Editing a helical minibinder against a Deinococcus YlxP-like protein

The site on this Deinococcus YlxP-like protein posed a problem of mixed chemistry. Its β-strands presented greasy side chains alongside small polar ones, charged groups and backbone atoms, so a binder had to cover nonpolar surface without leaving polar groups buried and unpaired. All structures and binding outcomes described here were predictions, with no experimental affinity measurements behind them.

Target sequence: MALGYVGTLTLRLEMPWVGSLKEKRALVRPIVERVKSRFPVSVARLDGLDAHDWEVVGVVTVSNDAAWVEETLRHVADFFAEQGEYRVTAEDTDVFPLGHDED

Starting binder: HEEEEEEEEEEEEEAMEELLKIMSPSQLKNLVGNLINGARYAIKSGISPEEMVDRVKDNLGGPYVASAAFKKLAALIWKKVARRHKKKKKKKKQ

Folding the sequences together gives this model.
Amino acid sequence: MALGYVGTLTLRLEMPWVGSLKEKRALVRPIVERVKSRFPVSVARLDGLDAHDWEVVGVVTVSNDAAWVEETLRHVADFFAEQGEYRVTAEDTDVFPLGHDED
Amino acid sequence: HEEEEEEEEEEEEEAMEELLKIMSPSQLKNLVGNLINGARYAIKSGISPEEMVDRVKDNLGGPYVASAAFKKLAALIWKKVARRHKKKKKKKKQ
Repeated sequence: MALGYVGTLTLRLEMPWVGSLKEKRALVRPIVERVKSRFPVSVARLDGLDAHDWEVVGVVTVSNDAAWVEETLRHVADFFAEQGEYRVTAEDTDVFPLGHDED
Repeated sequence: HEEEEEEEEEEEEEAMEELLKIMSPSQLKNLVGNLINGARYAIKSGISPEEMVDRVKDNLGGPYVASAAFKKLAALIWKKVARRHKKKKKKKKQ
């Protein structure tokens, strides 16, 4: 299996006005589902799972085109930032080459 | 270290081939990507490798089961990400 480039993005979302885990999931889940529908990416919850007012989401995509990977993740980050349902307080991206040229 | 990394790449490919017997190439790409992203976050945040792997399994929620191939792949990816993290850390300090 040729993976090429793996793009990784983590975003810290903060929603201080939210008072329960149920409220957080109802707020965040629809946005995550729309991201998965709009972009060829996978989304996972990385941290803050038991907190009611913050969460870290991880987004990944894979392609043999590194520029496409970077652009795709930038668009995903912009989409998250545009929603207005929370504040994005941290963003981190990286692109990992996978294969025999990786060293 | 160069021979060690080549052996680990071979083991990584073997684990991926075993996983392809029970998941699609697309599912495997997502798994590898999420293991990498999880490891990147966990190393910076002080989360243990075991906890990070559990979180990735819970988030993906797929029909895959914990297998020797998955555990081996997760460990190999952790080592790869940790080496990359150390390289980036040395460059910033130097």

The starting binder laid its second helix across the strands, with further contacts from its third and fourth helices. Each mutant was built on, and compared with, the best design so far, called the template. Residues belong to the binder unless assigned to the target.

Mutant 1. E5→K, N30→L and R55→I gave a much poorer predicted binder, with no reliable pose. In the template, N30 rested against target S42, while R55 paired with target D47 and hydrogen-bonded to the backbone of target L46. Isoleucine can form neither side-chain bond, which may have mattered, but the edits were not separated.

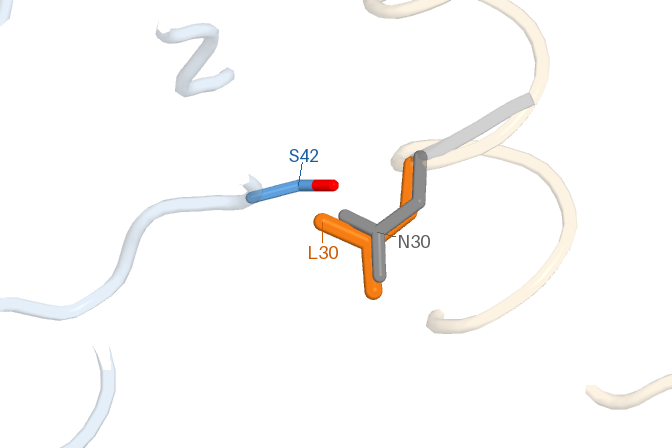
N30→L is overlaid on the template's pose beside target S42, with the old side chain gray, the new one orange and target residues blue. Each close-up shows one of several predicted models, with close polar atoms joined by dashes; the text follows the consensus of the predictions, so the two can differ.

Mutant 2. With N30→P, R40→K and K80→T, the design was a poorer predicted binder. K40 kept the salt bridges to target D92 and D94 but lost arginine's hydrogen bond to target T8. P30 only grazed target S42 and V60, and proline may also have strained the helix. T80 reached target F96, while contacts with target M1 and L98 were lost elsewhere.

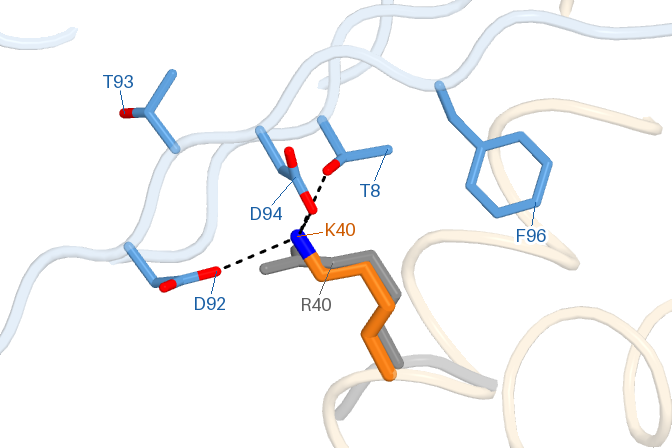
R40→K is shown with target T8, D92, D94 and F96.

Mutant 3. Combining P25→F, N37→W and K80→L produced a much poorer predicted binder that could not be placed confidently. N37 had sat against target T8 and V60, hydrogen-bonding to the backbone of target L9 and V59. Tryptophan was plausibly too bulky so close to the sheet; the other positions had made little or no contact.

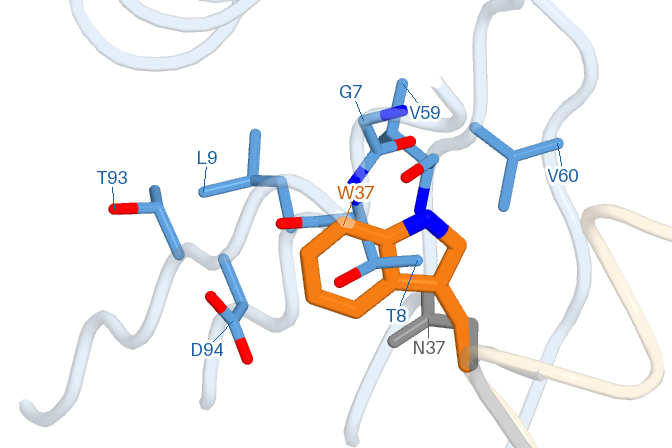
N37→W is overlaid on the template's pose near target T8, L9, V59 and V60.

Mutant 4. The edits E9→Q, K44→A and V81→L yielded a much poorer predicted binder, without a dependable pose. Alanine removed the charge that had paired K44 with target D92, and leucine altered a side chain that had leaned on target F96. Either could have contributed. E9 had no lasting contact.

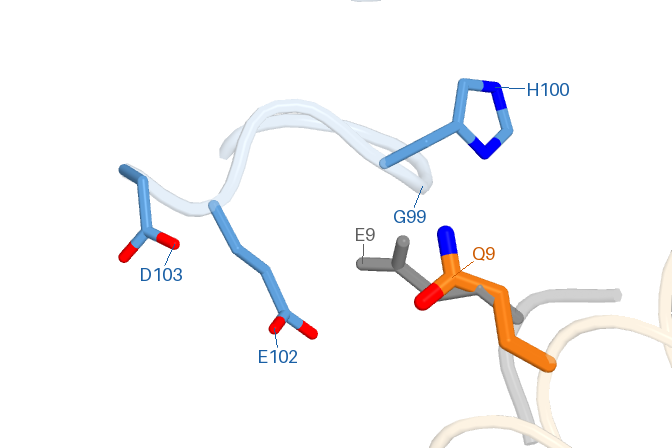
E9→Q is shown near target H100, E102 and D103.

Mutant 5. E9→D, P25→S and R55→K made a much poorer predicted binder whose placement was uncertain. Lysine kept the positive charge but may not have reproduced the way R55 bridged target D47 and the L46 backbone. With E9 and P25 making little or no contact, the template's interactions offered no firm explanation for so large a loss.

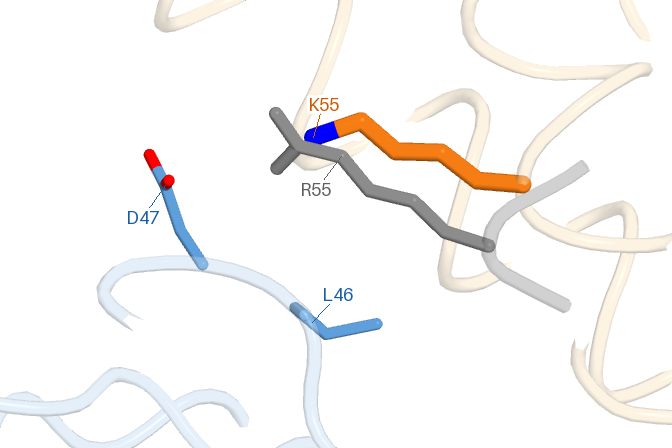
R55→K is shown with target L46 and D47.

Mutant 6. G33→L, R55→N and N59→D gave a better predicted binder, which became the template. G33 had scarcely reached the sheet, whereas L33 settled onto target V6, V60 and V62, a good match of greasy surfaces. N55 gave up the salt bridge to target D47 but kept the backbone hydrogen bond to target L46 and lay against target L46 and L49. D59 retained the hydrogen bond to the backbone of target R45 and added a salt bridge to its side chain. The pose shifted, shedding some contacts with target M1 and L3 and bringing E51 near the like-charged target D47. No single edit could be credited.

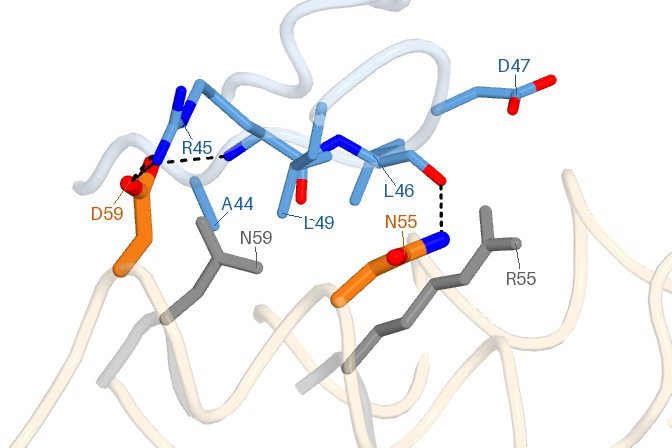
R55→N and N59→D are shown with target A44, R45, L46, D47 and L49.

Mutant 7. L33→G, N37→T and D59→N resulted in a much poorer predicted binder with no trustworthy pose. The reversions removed the leucine covering the target's valines and the charge facing target R45. Threonine, shorter than asparagine, probably could not reach the same target backbone groups.

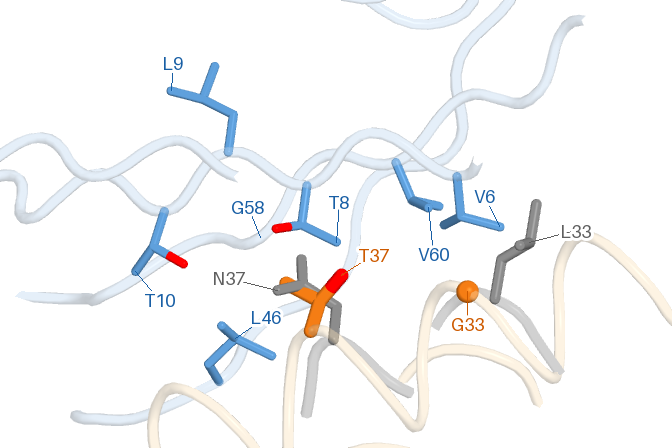
N37→T and L33→G are shown with target V6, T8, L9 and V60.

Mutant 8. The mutant carrying L33→Y, K80→H and R84→V was a much poorer predicted binder. Y33 still covered target V6, V60 and V62 and also reached target L98, but N37 lost its hydrogen bond to the target V59 backbone. The ring may have fitted less well than leucine. H80 also lost lysine's contact with target D103, and V84 lost arginine's contacts with target F96 and E102.

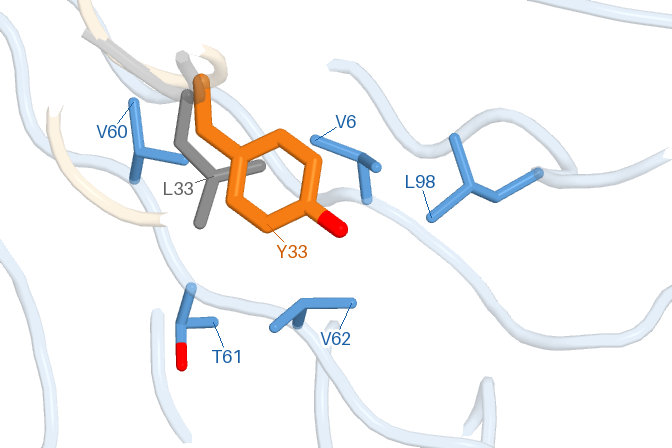
L33→Y is shown with target V6, V60, V62 and L98.

Mutant 9. A design with L33→E, Y41→I and D59→K was a much poorer predicted binder, and its pose was unresolved. The edits put a carboxylate where leucine had met the target's valines and a positive charge where aspartate had paired with target R45. They also removed the ring that had covered target T10, L46, D47 and V56. Any of these could have been costly.

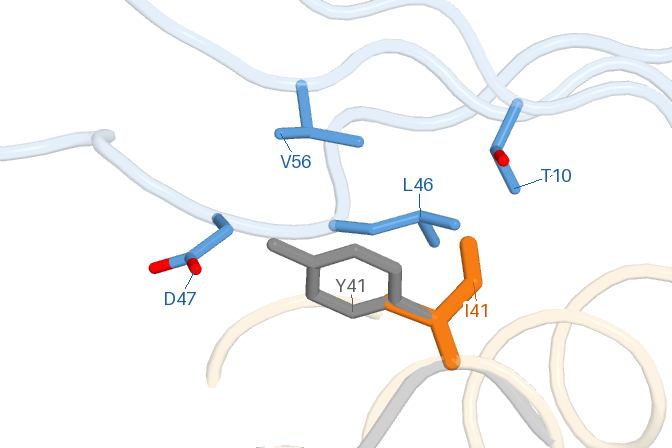
Y41→I is overlaid on the template's pose near target T10, L46, D47 and V56.

Mutant 10. E12→I, P49→L and G62→I left predicted binding essentially unchanged, and the template was kept. None of these positions held a lasting target contact before or after, so the added nonpolar groups apparently found nothing to cover. Elsewhere, the hydrogen bond to target S42 passed from N34 to N30.

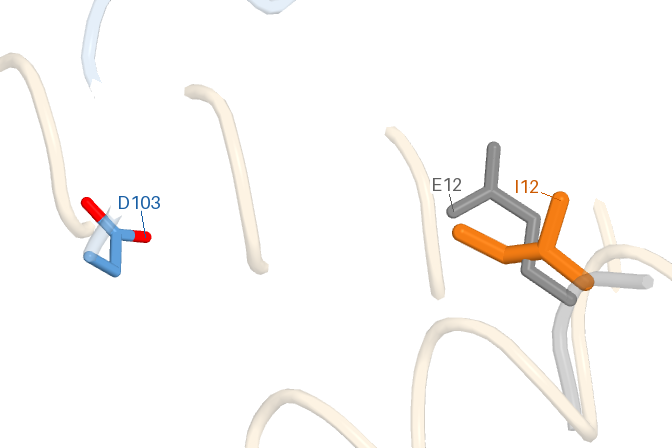
E12→I is shown with target D103.

Mutant 11. Together, N34→Q, I36→L and Y41→F made a much poorer predicted binder, lacking a reliable pose. Glutamine lengthened the side chain that had hydrogen-bonded to target S42, leucine moved a branch that had met target F96, and phenylalanine lacked the hydroxyl bonded to target D47. The old contacts did not reveal which modest change mattered.

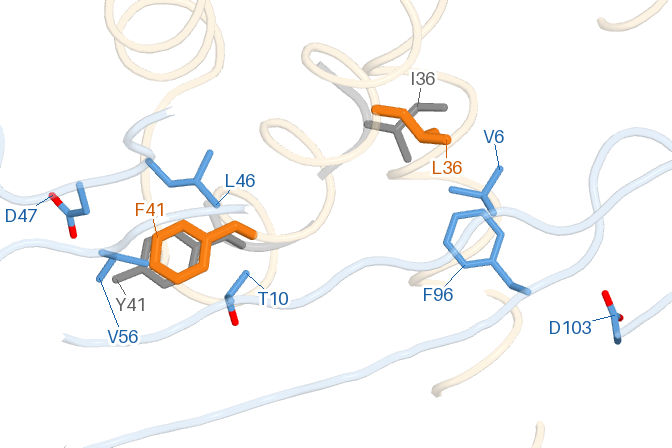
Y41→F and I36→L are shown with target T10, L46, D47, V56 and F96.

Mutant 12. E12→M, R40→K and Y41→R led to a much poorer predicted binder that found no convincing pose. Lysine preserved the charge facing target D94. Arginine at 41 replaced an aromatic ring with a flexible, charged chain, probably a poor cover for target L46 and V56 despite the nearby target D47.

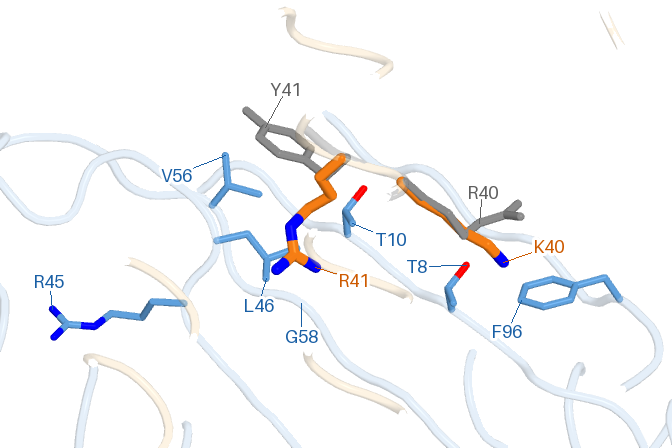
R40→K and Y41→R are overlaid on the template's pose near target T8, L46, V56 and F96.

Mutant 13. After R40→K, I47→V and R84→L, the design was neither a better nor a poorer predicted binder, so the template stood. K40 held the salt bridge to target D94 and lay against target T8 and F96. V47 drew back from target D47, L84 lost target F96 and E102, and N37 lost its bond to the target V59 backbone. Lysine thus appeared acceptable at 40, pointing to Y41→R as the likelier problem in mutant 12.

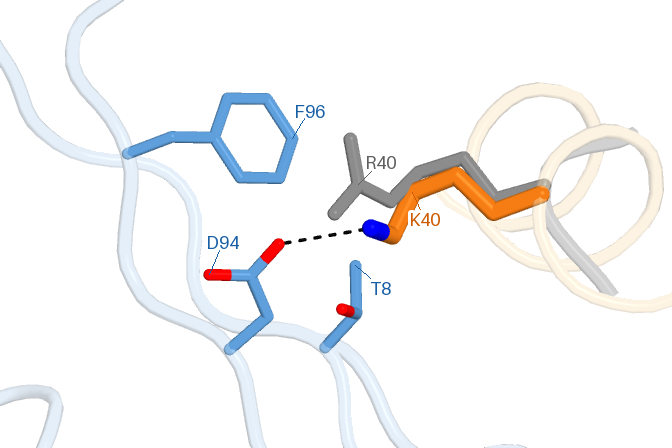
R40→K is shown with target T8, D94 and F96.

Mutant 14. L33→G, N37→V and R84→K produced a much poorer predicted binder. G33 left target V6 and V60 only lightly touched. V37 met target T8, L46 and G58 but gave up asparagine's backbone hydrogen bonds and its contact with target V60. K84 paired with target D101 instead of E102, and D58 lost its salt bridge to target R45. Poorer filling of the central interface was a plausible cause.

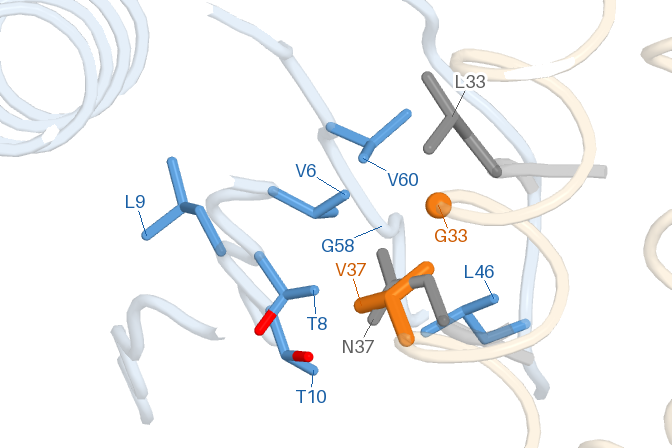
N37→V and L33→G are shown with target V6, T8, L46, G58 and V60.

Mutant 15. Introducing K44→R, R84→Q and K87→T gave a comparable predicted binder, which was not carried forward. R44 maintained the salt bridge to target D92, suggesting that either positive side chain served. Q84 and T87 made no lasting contact, and the N37 bond to the target V59 backbone lapsed. As in mutant 13, that bond and the R84 contacts appeared dispensable.

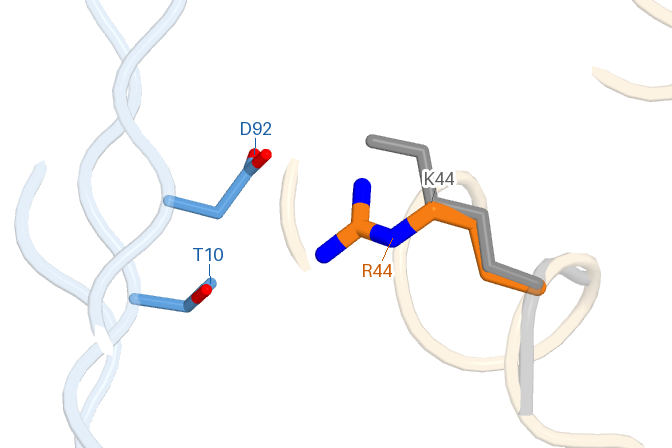
K44→R is shown with target T10 and D92.

Mutant 16. With E5→R, E9→D and Y41→F, predicted binding stayed about level, and the template remained. F41 covered target T10, L46, D47 and V56 as tyrosine had, without the hydrogen bond to target D47; R5 and D9 had no stable contacts. The ring therefore seemed more important than its hydroxyl, which shifted suspicion in mutant 11 toward N34→Q or I36→L.

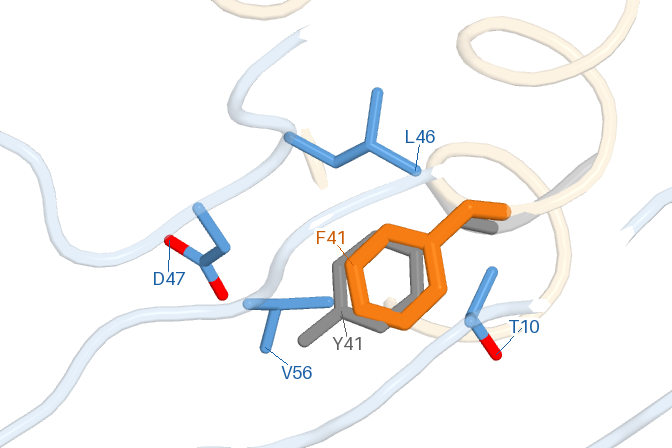
Y41→F is shown with target T10, L46, D47 and V56.

Mutant 17. I36→M, R40→I and Y41→W amounted to a much poorer predicted binder. W41 preserved tyrosine's contacts, including a hydrogen bond to target D47, and M36 still met target F96, though no longer target D103. I40 also touched target F96 but could not pair with target D94. That lost salt bridge was a plausible cause, although the larger ring may have contributed, and N37 lost contact with target V60.

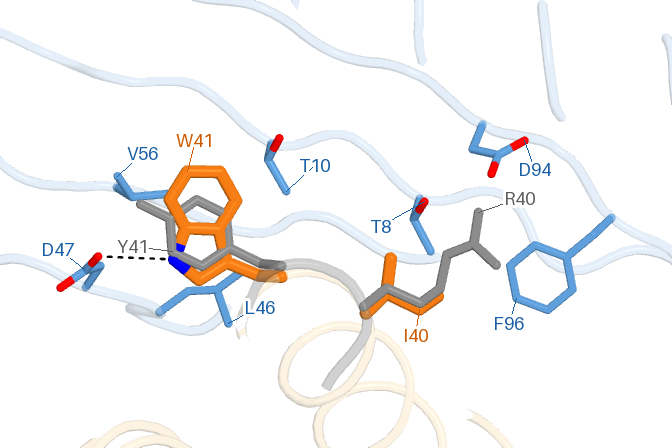
Y41→W and R40→I are shown with target L46, D47, V56, D94 and F96.

Mutant 18. N34→I, N37→L and K87→R gave a better predicted binder, which became the template. L37 exchanged asparagine's backbone hydrogen bonds for broad contact with target T8, L46, G58, V59 and V60. Leucine may have filled a space for which valine and threonine were too short and tryptophan too large. I34 rested on target S42 and A44, N30 took over the hydrogen bond to target S42, and binder V56 gained contact with target A44. R87 made no lasting contact, so the gain probably arose at 34, 37 or both.

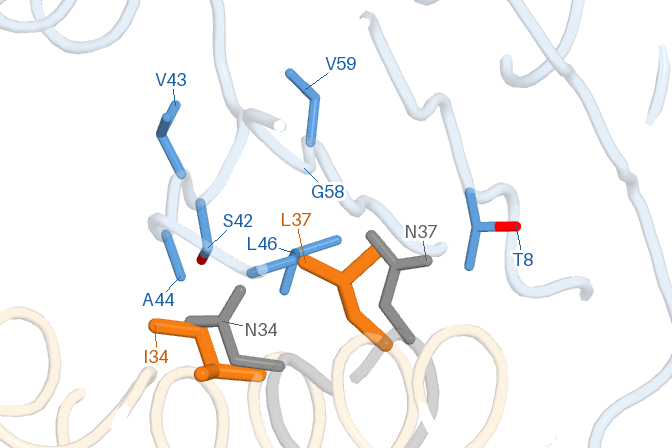
N37→L and N34→I are shown with target T8, S42, A44, L46, G58 and V59.

Mutant 18 was the best design overall and a far better predicted binder than the starting sequence, with a confidently modelled interface. It carried G33→L, N34→I, N37→L, R55→N, N59→D and K87→R.

Final binder: HEEEEEEEEEEEEEAMEELLKIMSPSQLKNLVLILILGARYAIKSGISPEEMVDNVKDDLGGPYVASAAFKKLAALIWKKVARRHKRKKKKKKQ

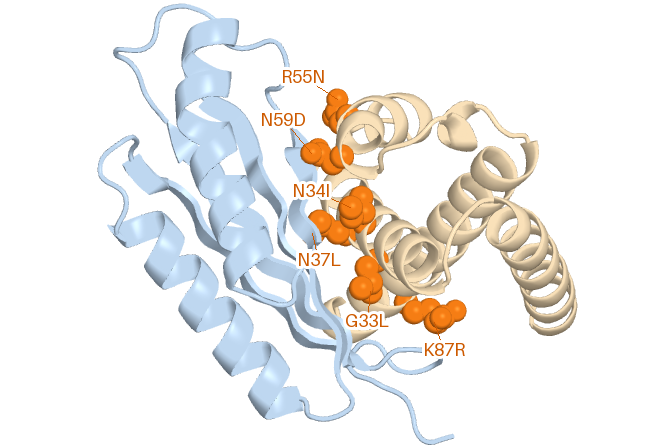
The final complex is shown with the target pale blue, the binder pale orange and side chains that differ from the start as orange spheres.

The predictions favored a nonpolar center on the binder's second helix: leucine at 33 over target V6, V60 and V62, isoleucine at 34 over target S42 and A44, and leucine at 37 between target T8, L46 and V60. Beside these, I36 met target F96, and tyrosine or phenylalanine at 41 covered target L46 and V56.

Around that center, the models favored complementary polar groups: arginine or lysine at 40 and 44 for target D94 and D92, and aspartates at 58 and 59 near target R45. N55 bonded to the target L46 backbone, N30 to target S42, and K88 paired with target D94.

Because edits came in groups, the features to avoid remained inferences. Poorer predicted binders included those with glycine, glutamate or tyrosine at 33, short branched or very bulky residues at 37, a nonaromatic residue at 41, loss of positive charge at 40 or 44, or lysine at 59. Adding nonpolar residues away from the interface brought no predicted gain.